# Editing a nanobody against a bacterial HotDog ACOT-type protein

How can a binder cover greasy side chains without stranding the charged ones beside them? This site on a bacterial HotDog ACOT-type domain-containing protein poses that problem, mixing exposed hydrophobic residues with glutamates that need water or hydrogen-bond partners.

Target sequence: MEPIVSVTQHLVKSEDLNHHGTLYAGRTAEWFVEAGFIATAKVVPPEQIVCLQIHGMSFTSPVRRGEIVTFKGKVILTGKSRLITFVEMSASDRPVVKGFITFVNVNAEGKPLPHGVTIEPVTPEDIALQEEARKL

Starting nanobody: QVQLQESGGGLVQAGGSLRLSCKASGITFPFFFTTWYRQAPGKERELVALITSSGSILTVDSVKGRFTISRDNVQNTVYLEMNNLKPEDTAVYYCNAKQFGAVESYWGQGTQVTVSS

Structure prediction before any mutation:
Amino acid sequence: MEPIVSVTQHLVKSEDLNHHGTLYAGRTAEWFVEAGFIATAKVVPPEQIVCLQIHGMSFTSPVRRGEIVTFKGKVILTGKSRLITFVEMSASDRPVVKGFITFVNVNAEGKPLPHGVTIEPVTPEDIALQEEARKL
Amino acid sequence: QVQLQESGGGLVQAGGSLRLSCKASGITFPFFFTTWYRQAPGKERELVALITSSGSILTVDSVKGRFTISRDNVQNTVYLEMNNLKPEDTAVYYCNAKQFGAVESYWGQGTQVTVSS
């Protein structure tokens, strides 16, 4: 299947800020992982998803109260039971965070379960992302 | 421990509305993803809508614009507001709650929704 883009958005409120008045990194990480989960839930049942690894997050600029953050997520590579999801966040159209998350499709006992999904990227950008994901 | 109780199902004419509730009890966990599923006779269970702990939402295309998932954290209840109901929406509706990172999840017993012409 082709990669399916999932989009989520949040308004940055006072309750989301650290004491410096910028978006708290922990809140960003929560939203980041949830965006990856939602994108993966478009491919496999949500109750079968377990997060195995967050491959890292780099914060390139601060985000302030009143900005709208946009997360885009898509499953970009699969193994037998694994799904690698790419997530990127922008604030006011400015890129801020990106990274990969590995999820596993599991049965009711928590054991890896084959999902039968294959991701076939068509755009140069998605092909490059998939090649990057293969190195994880 | 954690128990989920669905309510609000029933018989309704096509074009009508219902509001399903999933009330949790025994909750000591601050962090749940809650999912509504449905299962029609002779069909596999299918995802309808999901809401995360932070309030992010996934709604499947077949019900988008007609069904709305929401949560009331004070009442510890998740809702599925169903409008413009069609006969193909007839099913048993289940809620499922899962803490992020956990293997185990919790299911309610289901509530029947029947849409007639």

Every structure and outcome here is a computational prediction, and none comes from an experiment. Residues are numbered sequentially along each chain, without an antibody numbering scheme. All edits are to the binder, and each variant is built from and compared with the incumbent, the best design so far.

## F100M

What happens when F100M puts a flexible chain in CDR3?

Computed binding goes up, and the edit is kept. The phenylalanine lies against target V33, F37 and C51, while methionine touches V33, E34 and F37. It may follow the helix surface more easily than a rigid ring.

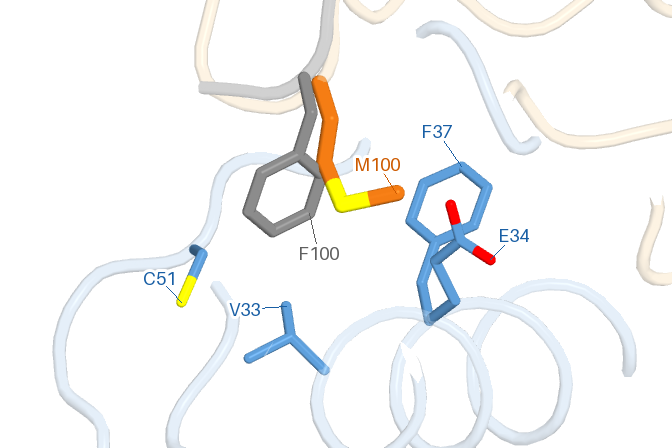
F100M beside target V33, E34, F37 and C51, with the old side chain gray, the new one orange and the target's residues blue. The close-ups each come from a single predicted structure, whose polar contacts are dashed; only those that persist from model to model count as bonds in the text.

## T52R and L58K

How does CDR2 take two positive charges, T52R and L58K?

Predicted affinity falls sharply. Binder T52 hydrogen-bonds to target E34 and touches I38, while binder L58 rests on target I38, A41 and K42. The variant has no reliable pose. Arginine may be too long, or lysine may repel K42, but the two effects cannot be separated.

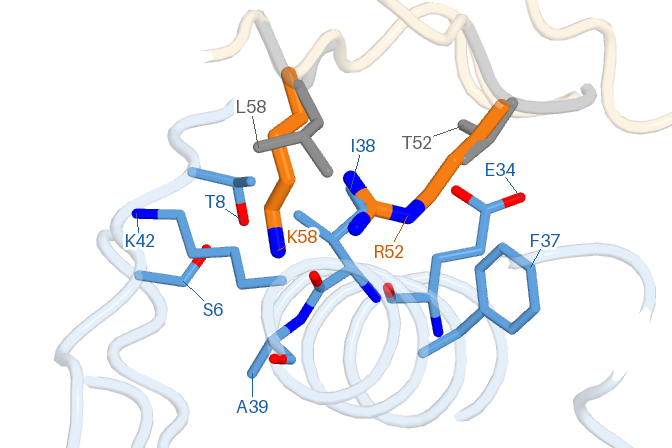
T52R and L58K, overlaid on the earlier pose, near target E34, I38 and K42.

## F33G

What follows when F33G removes a CDR1 side chain?

The modelled interaction gets much weaker, with no dependable placement. The incumbent's ring covers target F37 and P46. Glycine probably leaves a hollow there and may also loosen the loop.

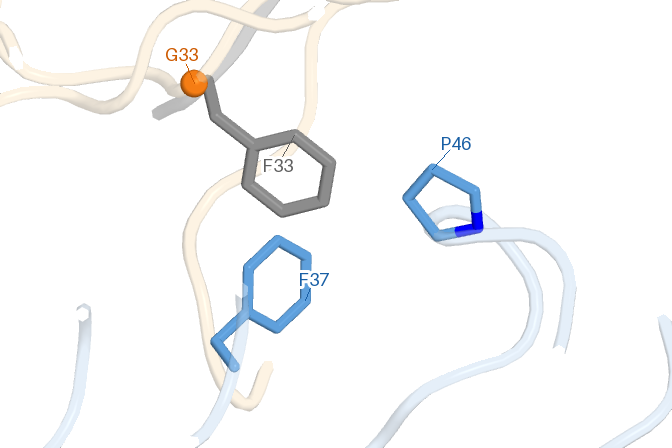
F33G on the earlier pose, with target F37 and P46.

## K98R and M100F

What do K98R and M100F do together in CDR3?

The pair is predicted to be harmless but no improvement, so the incumbent stays. Arginine keeps lysine's contact with target E47 and adds hydrogen bonds to the backbone of P46 and I49. Phenylalanine retains target V33 and F37 but loses E34. A gain at one position may offset a loss at the other.

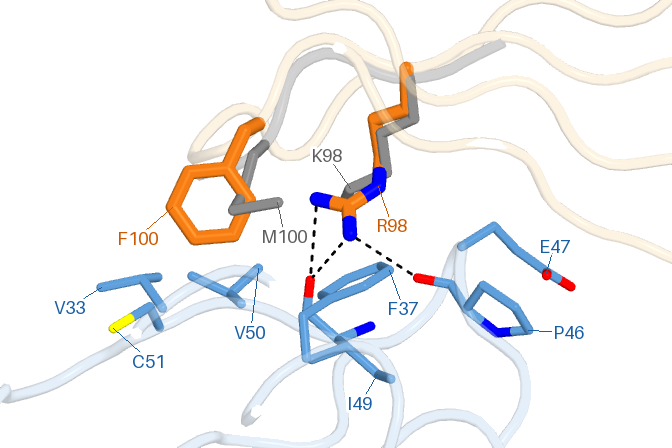
K98R and M100F near target V33, F37, P46, E47 and I49.

## S56T

Does the extra methyl group of S56T matter in CDR2?

It is predicted to diminish binding greatly. Serine hydrogen-bonds to target H10, whereas threonine loses that bond and leans on T8 and I38. Binder L58 also comes away from target A41 and K42, suggesting that the branch displaces this stretch of the binder.

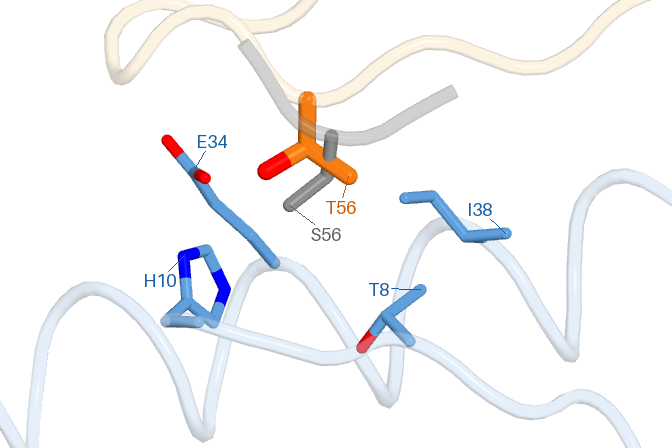
S56T with target T8, H10, E34 and I38.

## T52H

How does a polar ring fare in CDR2, through T52H?

Computed binding goes down steeply, and no pose is trustworthy. Histidine can form hydrogen bonds, but it is probably too bulky for the spot where threonine bonds to target E34 and nestles against I38.

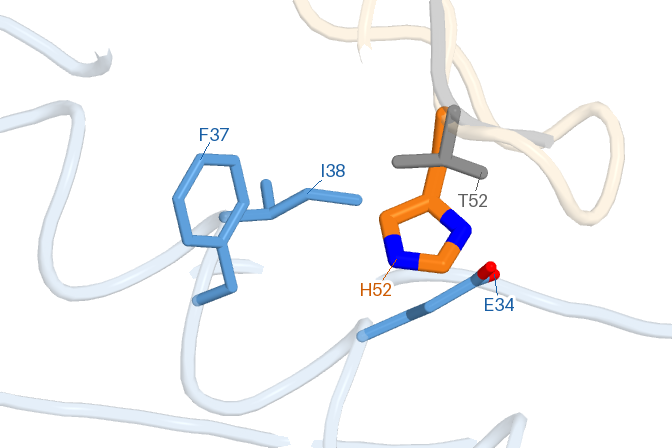
T52H superimposed on the earlier pose, beside target E34, F37 and I38.

## F33L

What comes of F33L, a smaller hydrophobic residue in CDR1?

Predicted affinity falls a long way, and the binder finds no convincing position. In this incumbent, leucine may be unable to replace the ring's coverage of target F37 and P46.

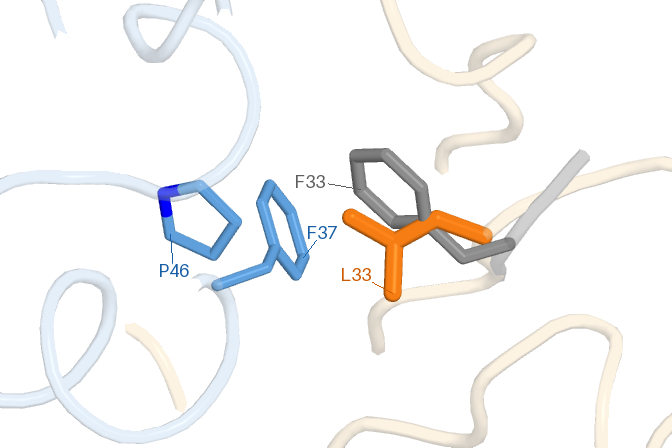
F33L on the earlier pose, with target F37 and P46.

## L58I

Does swapping isomers with L58I change anything in CDR2?

The edit is predicted to be very harmful, leaving the pose uncertain. Leucine fits against target I38, A41 and K42. Isoleucine is the same size but branches nearer the backbone, so shape seems to matter here.

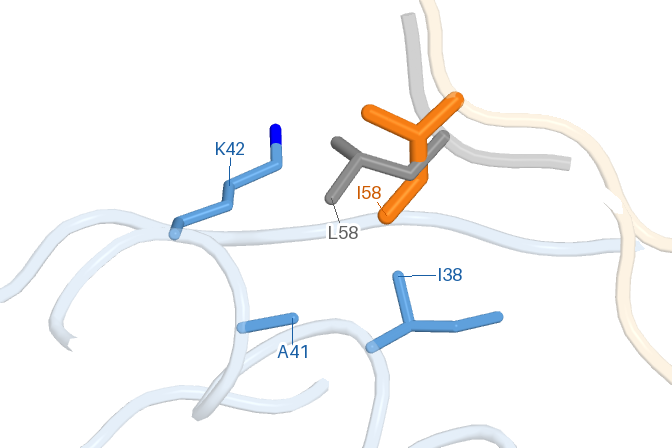
L58I with target I38, A41 and K42.

## T35S

What is the effect of trimming a methyl group from CDR1 with T35S?

The modelled interaction gets stronger, and this variant becomes the incumbent. Both residues only graze target P46. However, the binder's framework Y37 gains contact with P46 and a hydrogen bond to the backbone of target E47, perhaps because serine gives it room.

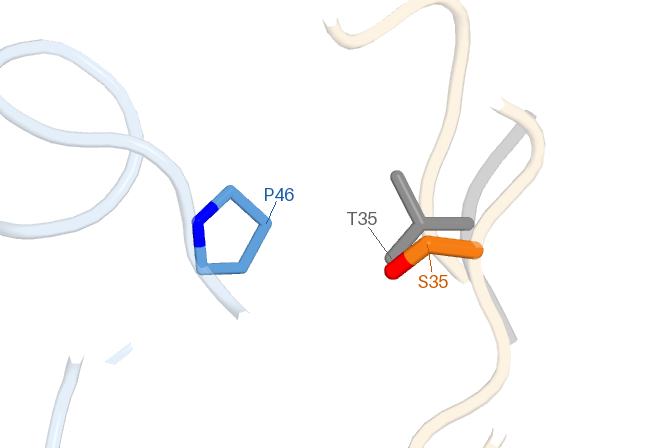
T35S beside target P46.

## L58W

How does a large aromatic, L58W, suit CDR2?

Computed binding goes down heavily. Leucine sits on target A41 and K42, but the variant adopts a different pose, with tryptophan against target I127. The ring probably does not fit the original arrangement.

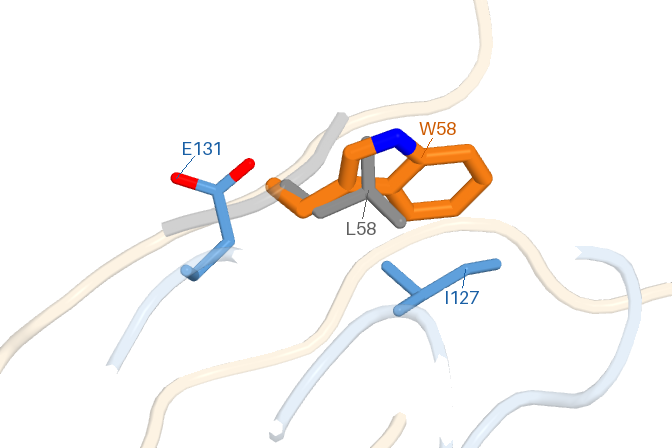
L58W near target I127 and E131, with the old binder laid onto the new pose.

## L50V and M100R

What if L50V shortens a CDR2 residue while M100R adds charge to CDR3?

Predicted affinity falls drastically, with no credible pose. In the incumbent, L50 touches target F37 and P46, while M100 lies on target V33, F37 and C51 and shares a backbone hydrogen bond with C51. Valine may fall short, or arginine may bury a charge in this greasy patch.

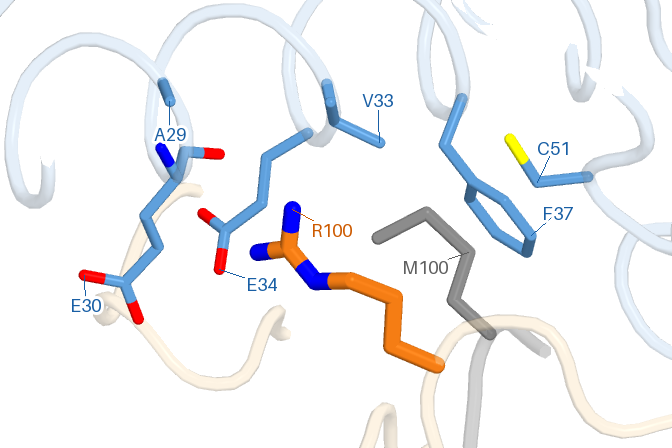
M100R placed on the earlier pose, near target V33, E34, F37 and C51.

## F33Y and V103T

What do two new hydroxyls bring, F33Y in CDR1 and V103T in CDR3?

They are predicted to diminish binding severely, and the placement becomes unreliable. Binder F33 contacts target E34 and F37, and binder V103 contacts target G110. Either hydroxyl could be left without a partner, though neither edit is tested alone.

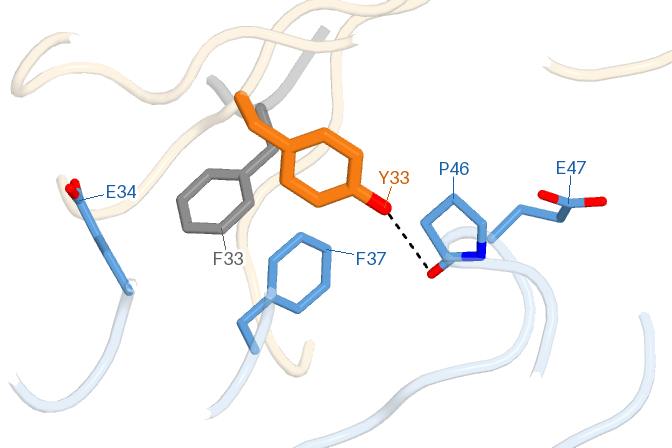
F33Y with target E34, F37, P46 and E47.

## F29L and P30R

How does CDR1 respond to F29L and P30R?

The pair is predicted to boost binding, and both edits carry forward. Neither position touches the target consistently, before or after, but binder S53 gains a hydrogen bond to target E34. A change in loop shape might be responsible, since direct contacts do not explain the gain.

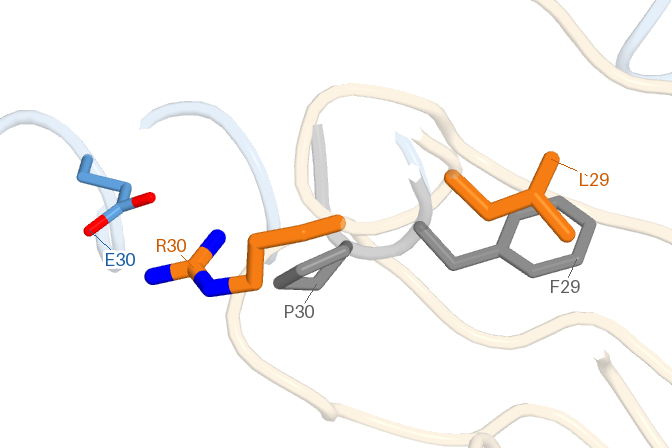
F29L and P30R with target E30.

## F33L and G101A

What happens when F33L returns in CDR1, now with G101A in CDR3?

Computed binding goes up, giving a new incumbent. Leucine keeps the contact with target F37 but drops E34, and alanine, like glycine, only brushes the target near V50. Binder S53 gains a hydrogen bond to target E30, and binder K98 gains one to the backbone of target I49. Binder M100 trades its packing on target C51 for E34.

F33L alone was predicted to be very harmful earlier, so its effect apparently depends on context, whether G101A or the intervening edits.

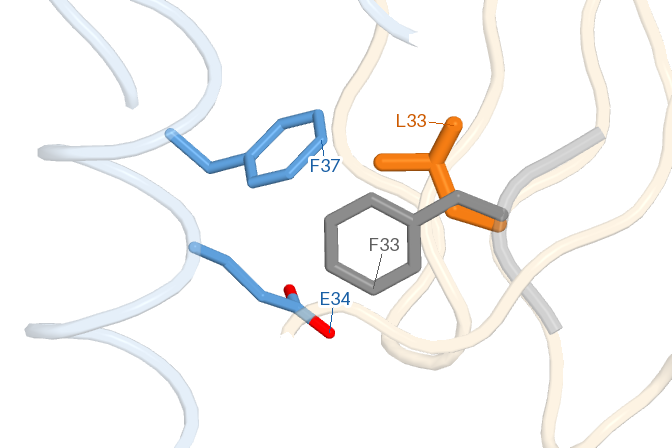
F33L beside target E34 and F37.

## S54D

What does a negative charge do in CDR2, through S54D?

The modelled interaction gets far weaker. Serine bonds to target E34 through both side chain and backbone. Aspartate keeps the backbone bond and adds one to target W31, but brings its charge close to E30 and E34, while binder S53 loses its bond to E30. Repulsion is the likely cause.

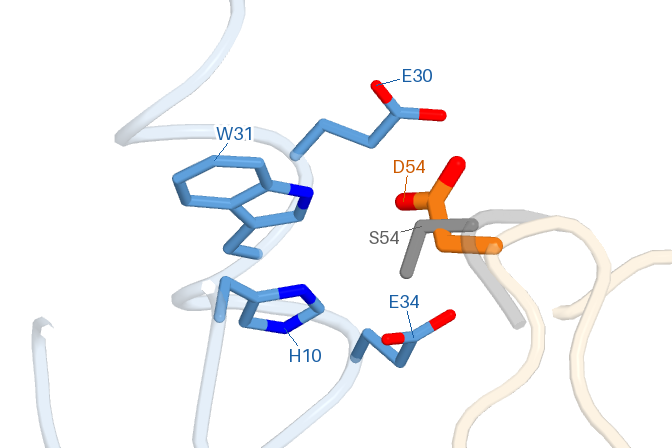
S54D among target H10, E30, W31 and E34.

## K98Y and A102V

How does CDR3 fare with the bulkier K98Y and A102V?

Predicted affinity falls. Tyrosine keeps lysine's hydrogen bond to the target I49 backbone and spreads over F37, P46, E47 and I49. Valine loses alanine's faint touch on target I49 and V50, and binder S53 lets go of target E30. The broader packing may not make up for removing a positive charge near E47, although either edit could be responsible.

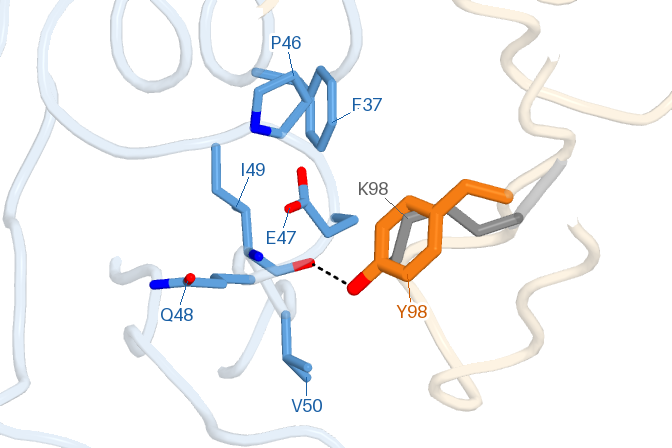
K98Y near target F37, P46, E47 and I49.

## L50R and K98Y

What results from pairing L50R in CDR2 with K98Y in CDR3?

The combination is predicted to be very harmful and yields no settled pose. It replaces the leucine on target P46 and the lysine beside target E47. Tyrosine allowed a pose in the previous variant, which casts suspicion on arginine at a hydrophobic contact without proving it responsible.

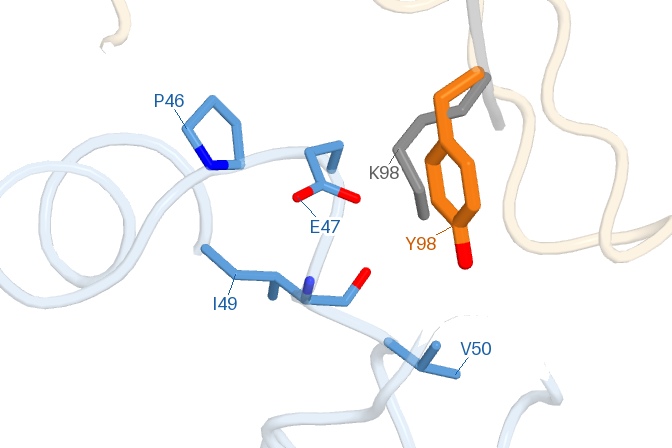
K98Y overlaid on the earlier pose, with target P46, E47, I49 and V50.

## The overall best design

The best design carries F29L, P30R, F33L, T35S, F100M and G101A. Its predicted binding is far stronger than the starting nanobody's, and its interface is modelled with confidence, although binder R30 sits near the like-charged target R27.

Final sequence: QVQLQESGGGLVQAGGSLRLSCKASGITLRFFLTSWYRQAPGKERELVALITSSGSILTVDSVKGRFTISRDNVQNTVYLEMNNLKPEDTAVYYCNAKQMAAVESYWGQGTQVTVSS

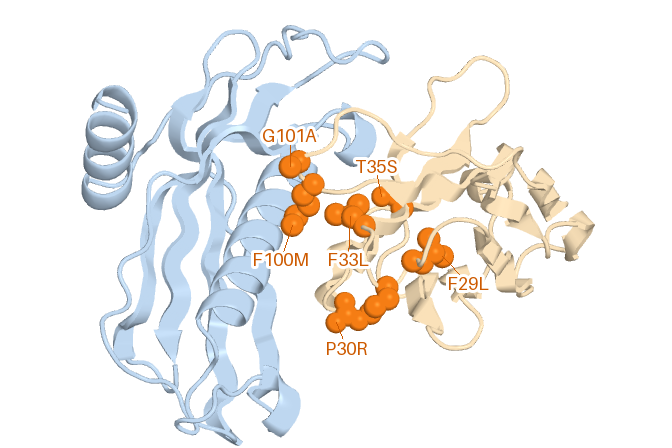
The final complex, with the target pale blue, the binder pale orange and the changed side chains as orange spheres.

## What this target wants from a binder

The predictions favor small, neutral hydroxyl residues in CDR2: binder T52, S53 and S54 facing target E34 and E30, and binder S56 facing target H10. They disfavor bulk at 52, negative charge at 54 and branching at 56.

They also favor closely fitted hydrophobic side chains. Binder M100 covers target V33 and F37, binder L47 and L50 meet target P46, and binder L58 rests on target A41 and K42, where isoleucine and tryptophan both fare poorly. Binder position 33 needs a hydrophobic side chain against target F37, with leucine suitable only in the later context.

Around target E47, the favored arrangement uses binder Y37, W107 and K98, with a small serine at 35. Variants that put charge at the hydrophobic positions 50, 58 or 100 all have much weaker predicted binding, though each also carries another edit.